# A nanobody against a PNPLA domain-containing protein

The target is a PNPLA domain-containing protein from Dictyobacter arantiisoli.

Target sequence: MGALALSTPTVAEAKRREVIVSRLPVHRWPQARLEIVTVDAFSGERIVFNRASGVDLVDAVGASSALPGVWPPVTIEKHRYIDGGCYSMANADLAAGFDRVLVLQPDVPPLLVVESMDEQIERLRRNGTQVEVITPDEAMKVALASAGGNALDPSLLGIAARVGREQARREIARVAAFWGAGGQHAQF

Starting nanobody, numbered sequentially along the chain: DVQLVESGGGVVQPGGSLRLSCVASGYPFSRLAMGWYRQAPGKEREKVAHISITGYTEYADSAKGRFTISRDESKNTVYLQMNSLRPEDTAAYYCRAVRIAGLRDYWGQGTLVTVSS

Computed backbone of the complex, before any changes:
Amino acid sequence: MGALALSTPTVAEAKRREVIVSRLPVHRWPQARLEIVTVDAFSGERIVFNRASGVDLVDAVGASSALPGVWPPVTIEKHRYIDGGCYSMANADLAAGFDRVLVLQPDVPPLLVVESMDEQIERLRRNGTQVEVITPDEAMKVALASAGGNALDPSLLGIAARVGREQARREIARVAAFWGAGGQHAQF
Amino acid sequence: DVQLVESGGGVVQPGGSLRLSCVASGYPFSRLAMGWYRQAPGKEREKVAHISITGYTEYADSAKGRFTISRDESKNTVYLQMNSLRPEDTAAYYCRAVRIAGLRDYWGQGTLVTVSS
Repeated sequence: MGALALSTPTVAEAKRREVIVSRLPVHRWPQARLEIVTVDAFSGERIVFNRASGVDLVDAVGASSALPGVWPPVTIEKHRYIDGGCYSMANADLAAGFDRVLVLQPDVPPLLVVESMDEQIERLRRNGTQVEVITPDEAMKVALASAGGNALDPSLLGIAARVGREQARREIARVAAFWGAGGQHAQF
Repeated sequence: DVQLVESGGGVVQPGGSLRLSCVASGYPFSRLAMGWYRQAPGKEREKVAHISITGYTEYADSAKGRFTISRDESKNTVYLQMNSLRPEDTAAYYCRAVRIAGLRDYWGQGTLVTVSS
């Protein structure tokens, strides 16, 4: 995927960066734990950014969403980065050693990945991690059809938010049971 | 293959402190998620603490507030600082490493901690 990303014409990196800037309400790393997964376009290595990395949040978000063939690789210092999904769809192995993992997996275009998400989840479970996976339901497919199948259509933002909230309401009992089964507290 | 060598176990009185160390070799330490587990006689092995490749931690309830896991990238070492030790902390303590890619895990040989008067 790195060689394809580097050789494919896309919009200018600076133009894409402006879009990322406009879509993020806050450009500072939060106090909460946040790790943003990318891939080095040349080496194929997976690189994780967080507030201690010395990398601007805008650039980390841009890099993590730099889908090969769609968006330009993001330059940070002397390196070029692409979408972390090029390594694994969820990068679930980065959660190794934690008790519970919830995976929220959106629909994405097919990618050639280094490791299968299903294999990572299976290995996590063998290692004692409880894993729950949520993917977009049928309502999202209907919303896409109303926009002519263009997932990048800006008019989908409001619909996607409502559809996502409705799915969350339907999933809440399952998620609550998942977190409650591992703890003796009911904090959500 | 990852090799793990623990040290720092011993005998200590209740209320005392110990620091366990585990040196990892054979794989880049920055790609190892690390943890401490313990097994008391007649009991199952249990997690004590975990630290991710980026430094985020998780603790068993029995360890919270008394134990601190940390990692030193320059020494390829994970530590467990154990304070306010109690007799029920007596166990063999094991270092665990998980290779992030592939999720293969590795265990040290263990170091014994005895808390008694």

All structures and binding effects here come from computation, not from experiment.

## Target R33 and the helix bearing N127

The first variant changes Y to L at position 56 of the binder, in CDR2, where the tyrosine rests against target R33 and E35. Predicted binding is stronger, and this becomes the working design. L56 keeps the contact with R33 and lies against target F98, so a compact, nonpolar side chain may fit better between the arginine's stem and the aromatic ring.

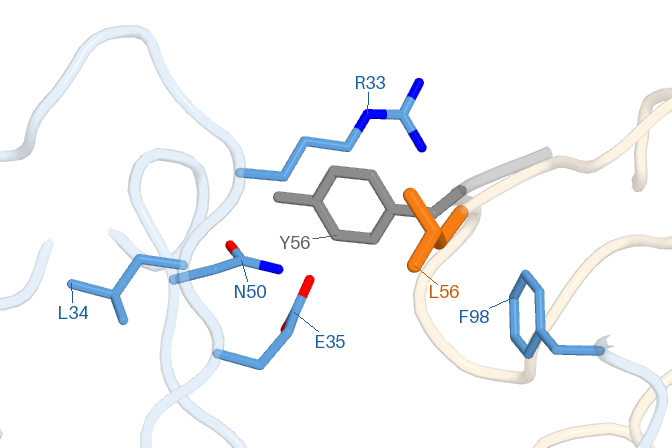
Y to L at position 56 near target R33, E35 and F98, with the old side chain gray, the new one orange and target residues blue. Throughout, dashed lines are the polar contacts of just the one model drawn; the text counts only contacts that most of the models share.

In CDR3, R96 only grazes target N127. Mutating R to D at position 96 lowers predicted affinity sharply, and no reliable pose emerges. So light a contact does not explain the loss, though the charge reversal might disturb the loop or its approach to the target.

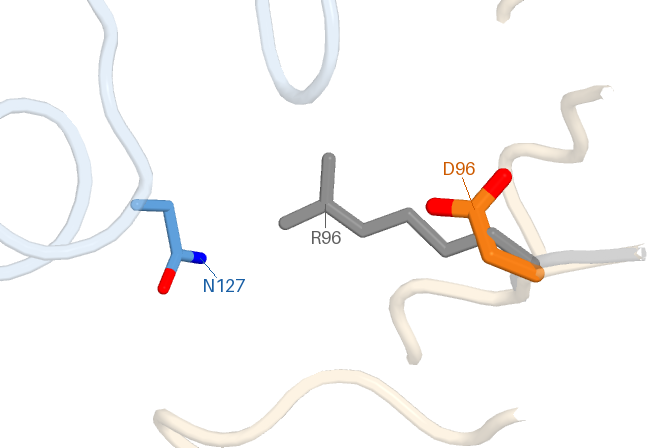
R to D at position 96, overlaid on the earlier pose beside target N127.

Binder L103, also in CDR3, nestles against target D93, R123 and L124, and its backbone hydrogen-bonds to N127. With L to R at position 103, the design is a much poorer predicted binder and cannot be placed with confidence. A long, charged side chain probably suits neither L124 nor the positive R123, even with D93 nearby.

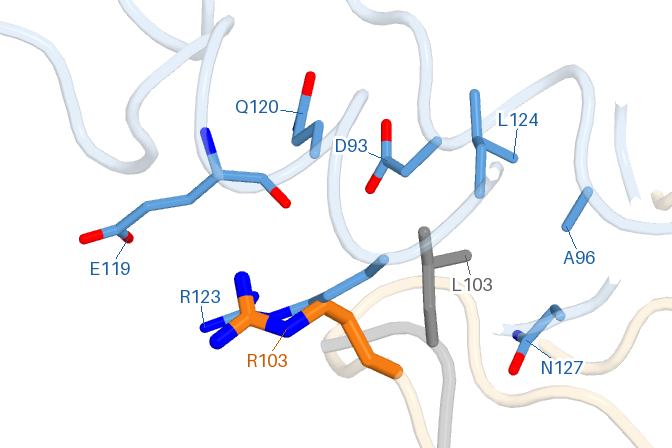
L to R at position 103, overlaid on the earlier pose near target D93, R123, L124 and N127.

The same leucine contacts are at stake in L to A at position 103. This variant scores below the working design. A103 touches target R126 instead, and the interface shifts: binder T57 gains a hydrogen bond to target R33, and binder R96 gains one to the backbone of N127. Meanwhile, binder R31 loses its salt bridge to target E45, and binder V98 leaves target A96. Alanine seems too small to hold the leucine's place.

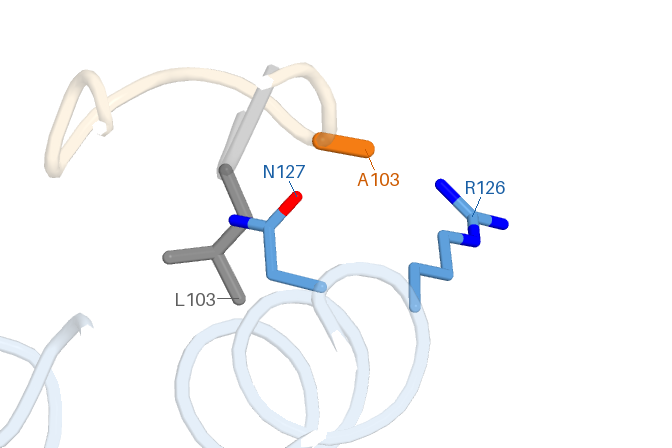
L to A at position 103 near target R126 and N127, with the old binder overlaid on the new pose.

## The target stretch from D93 to D99

E58 in the binder's CDR2 lies against target F98 and D99 and hydrogen-bonds to the D99 backbone, which brings two negative charges close together. Changing E to G at position 58 makes predicted binding far weaker, leaving the pose uncertain. Glycine removes the repulsion, but it also gives up the side chain's packing and hydrogen bonding, which likely matter more.

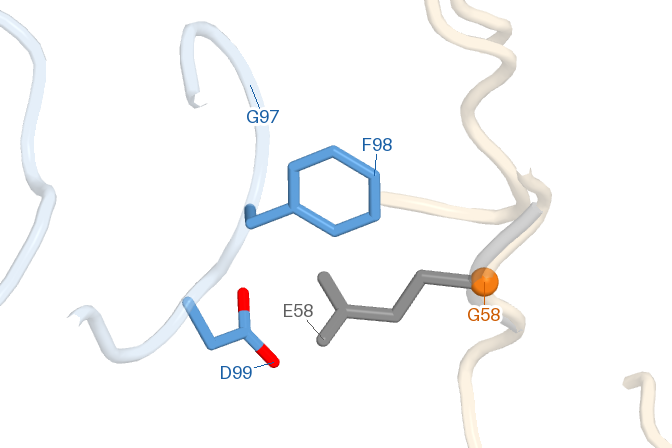
E to G at position 58, overlaid on the earlier pose near target G97, F98 and D99.

The next mutation is I to Y at position 100, where the CDR3 isoleucine sits on target D93 and L94. It is expected to hurt badly, and the model settles on no dependable pose. The larger, rigid ring may not fit where a branched aliphatic side chain does.

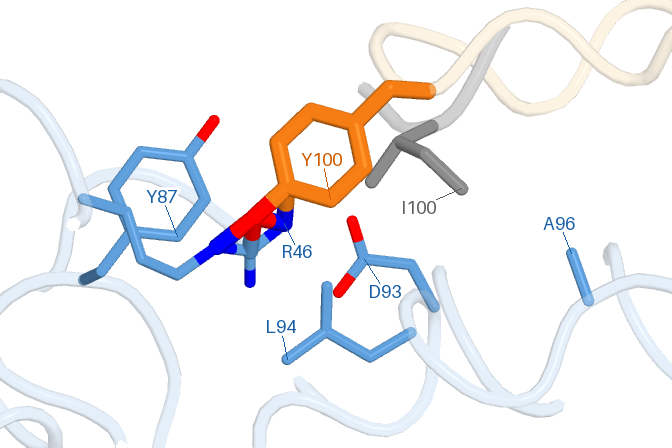
I to Y at position 100 near target Y87, D93, L94 and A96.

Another variant makes L to Y at position 103, replacing the leucine that meets target D93, R123 and L124. Predicted affinity decreases steeply, again without a trustworthy pose. Together with arginine and alanine, this suggests a site that needs a nonpolar side chain of about leucine's size.

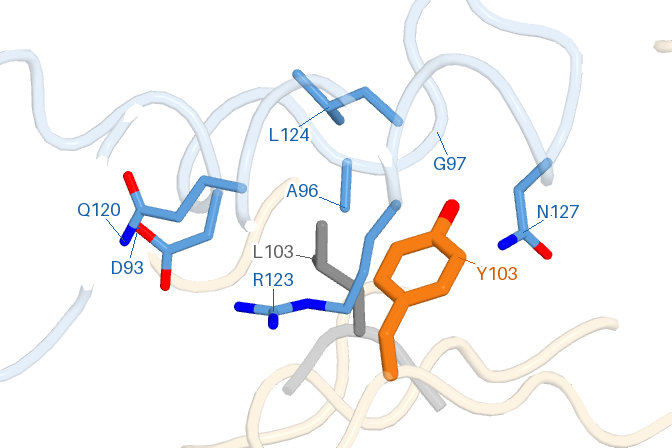
L to Y at position 103 near target D93, R123, L124 and N127.

Binder S52, in CDR2, sits against target F98. The variant with S to M at position 52 scores far below the working design, and its placement is unresolved. There is probably too little room beside the phenylalanine for methionine, however well the two match chemically.

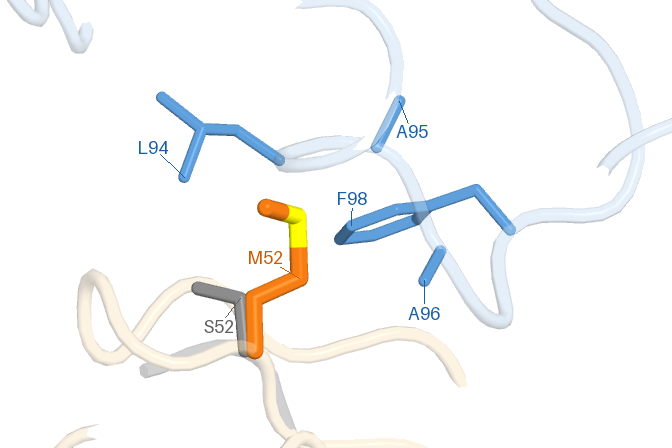
S to M at position 52, overlaid on the earlier pose near target L94, A96 and F98.

## The binder's CDR2

Binder G55 hydrogen-bonds to target R33 through its backbone. After G to M at position 55, predicted binding is weaker. The hydrogen bond survives, so the contacts do not account for the decline. The turn may prefer a backbone shape that glycine adopts most easily.

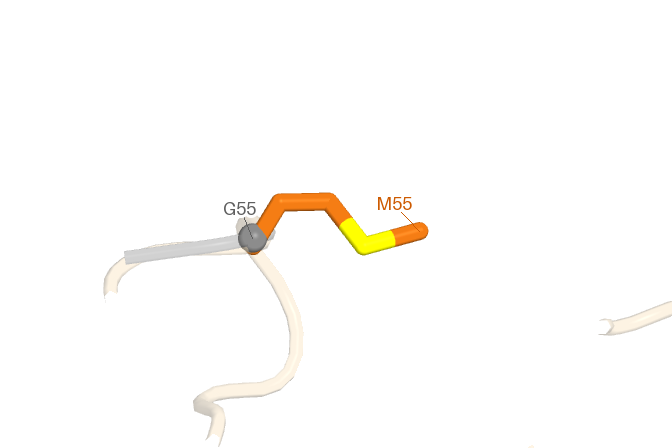
G to M at position 55, with no target residue close enough to be drawn.

E to Q at position 58 neutralizes the glutamate that contacts target F98 and D99. The result is a poorer predicted binder. Q58 retains the packing and the bond to the D99 backbone and adds another hydrogen bond to D99, while binder L103 picks up target A96 and Q120. These apparent gains leave the outcome unexplained, and they caution against treating nearby like charges as an automatic defect.

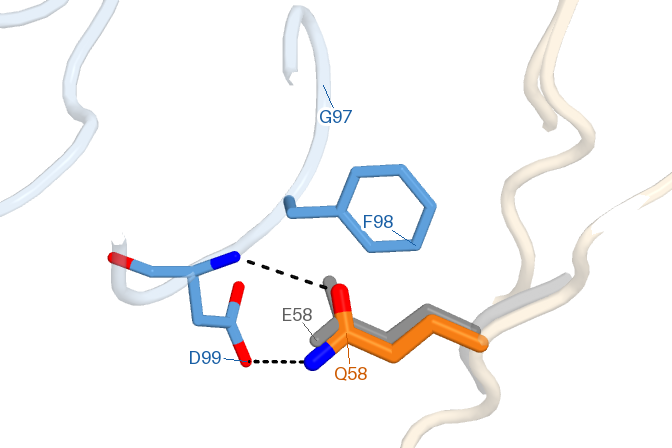
E to Q at position 58 near target G97, F98 and D99.

In the working design, L56 lies against target R33 and F98. Mutating L to D at position 56 weakens predicted binding greatly and yields no convincing pose. Aspartate could in principle pair with R33, but it sacrifices nonpolar surface and puts a negative charge near target E35.

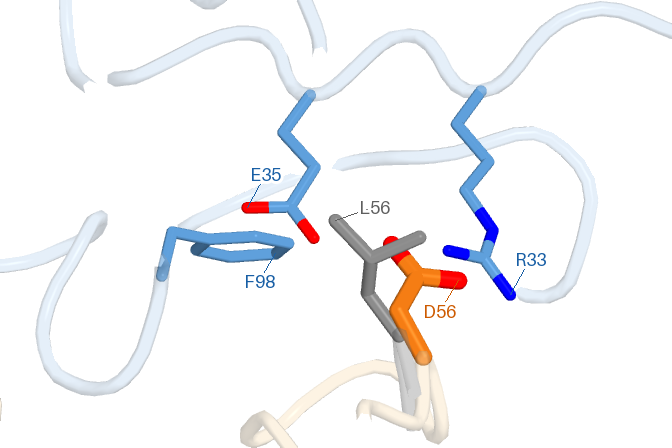
L to D at position 56 near target R33, E35 and F98.

Binder I53 makes only glancing contact with target L94. With I to N at position 53, predicted affinity is about the same, and the mutation is not kept. N53 is just as marginal, while binder L56 adds a contact with target E35 and binder L103 adds one with target A96. Position 53 appears peripheral enough to accept either chemistry.

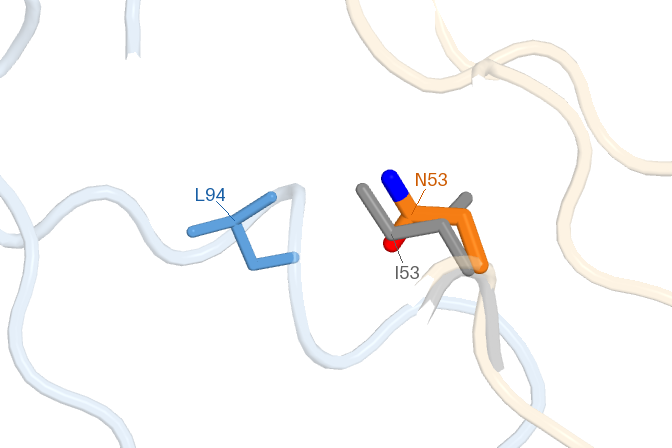
I to N at position 53 beside target L94.

## Contacts across the CDRs

A101 in the binder's CDR3 brushes target Y87, D93 and E115. Changing A to V at position 101 is expected to hurt. Valine brushes the same residues, so the contacts offer no clear cause. Its branching may constrain the loop without adding useful packing.

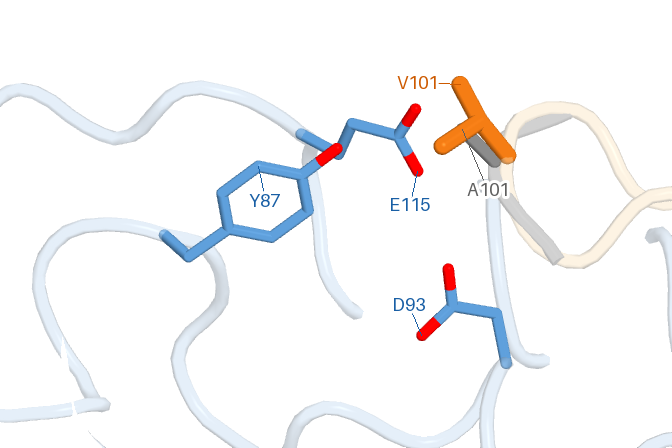
A to V at position 101 near target Y87, D93 and E115.

L to N at position 56 replaces the CDR2 leucine beside target R33 and F98 with a neutral amide. This variant scores well below the working design, and its pose is unreliable. Since asparagine and aspartate fare alike, lost hydrophobic packing is a likelier explanation than charge alone.

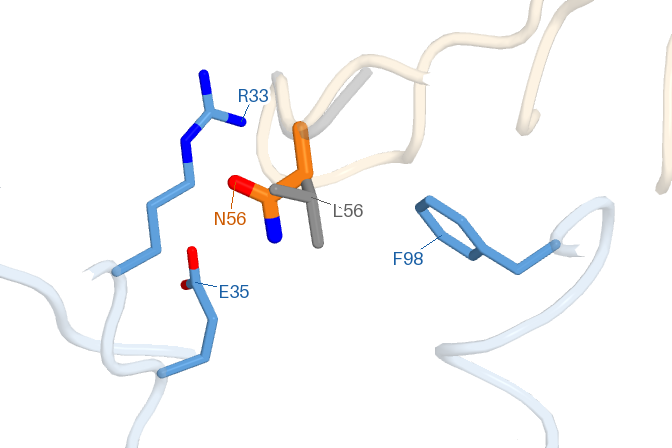
L to N at position 56, overlaid on the earlier pose near target R33, E35 and F98.

Binder V98, in CDR3, rests on target A96. With V to I at position 98, predicted affinity increases, and the variant becomes the working design. I98 keeps that contact, and binder R96 now hydrogen-bonds to the backbone of target N127. The extra carbon may fill space and settle the loop. The hydrogen bond alone is no guarantee, since it also appears with alanine at position 103.

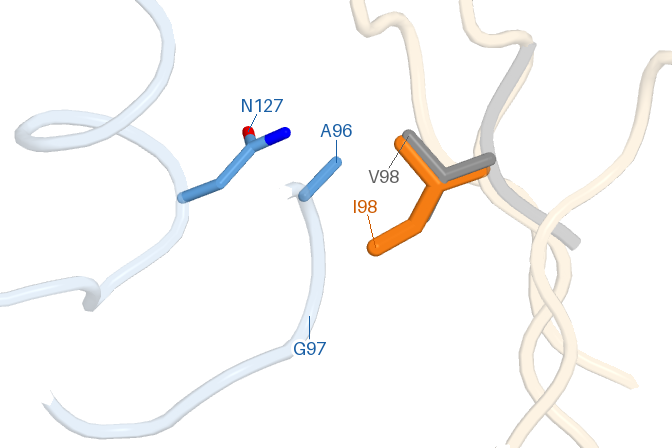
V to I at position 98 near target A96, G97 and N127.

In the binder's CDR1, R31 forms a salt bridge with target E45. R to K at position 31 leaves predicted binding essentially unchanged, and the working design keeps arginine. K31 makes the same salt bridge, suggesting that either positive side chain serves.

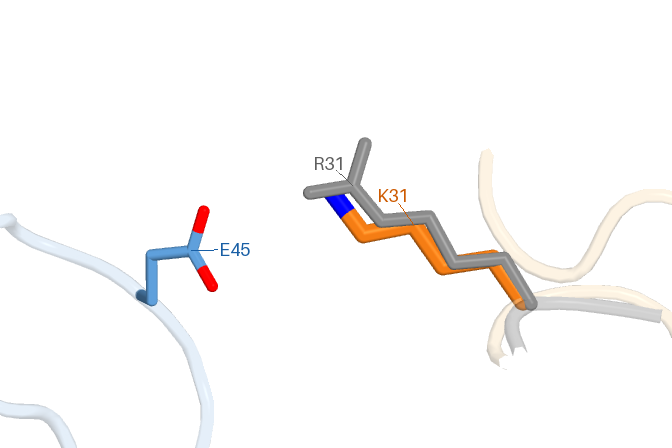
R to K at position 31 beside target E45.

## The whole interface

The best design carries Y to L at position 56 and V to I at position 98. It is a far better predicted binder than the start, although confidence in its modelled interface is only moderate. In this model, binder L56 touches target R33 and E35, so its contact with F98 is not a constant feature.

Best design: DVQLVESGGGVVQPGGSLRLSCVASGYPFSRLAMGWYRQAPGKEREKVAHISITGLTEYADSAKGRFTISRDESKNTVYLQMNSLRPEDTAAYYCRAIRIAGLRDYWGQGTLVTVSS

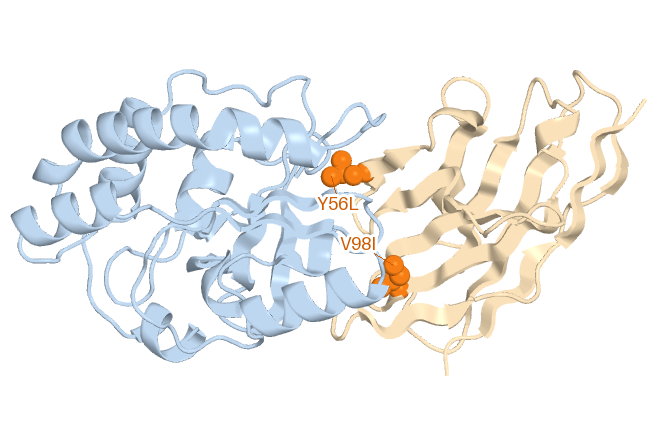
The whole final complex, with the target pale blue, the binder pale orange and the side chains that differ from the start as orange spheres.

The predictions favor closely sized aliphatic side chains: binder L56 by target R33, I98 on A96, I100 on D93 and L94, and L103 against D93, R123 and L124. They also favor keeping binder S52, G55 and A101 small.

Among polar contacts, they support binder E58 at the target's D99 backbone and R96 near N127, with either R or K at position 31 facing E45. Binder K47, H50 and T54 also anchor the model, at target D99, A96 and E35 respectively, but remain untested.

The changes to avoid, by these predictions, are small polar residues at binder position 56, tyrosine at 100 or 103, arginine or alanine at 103, aspartate at 96, and glycine or glutamine at 58.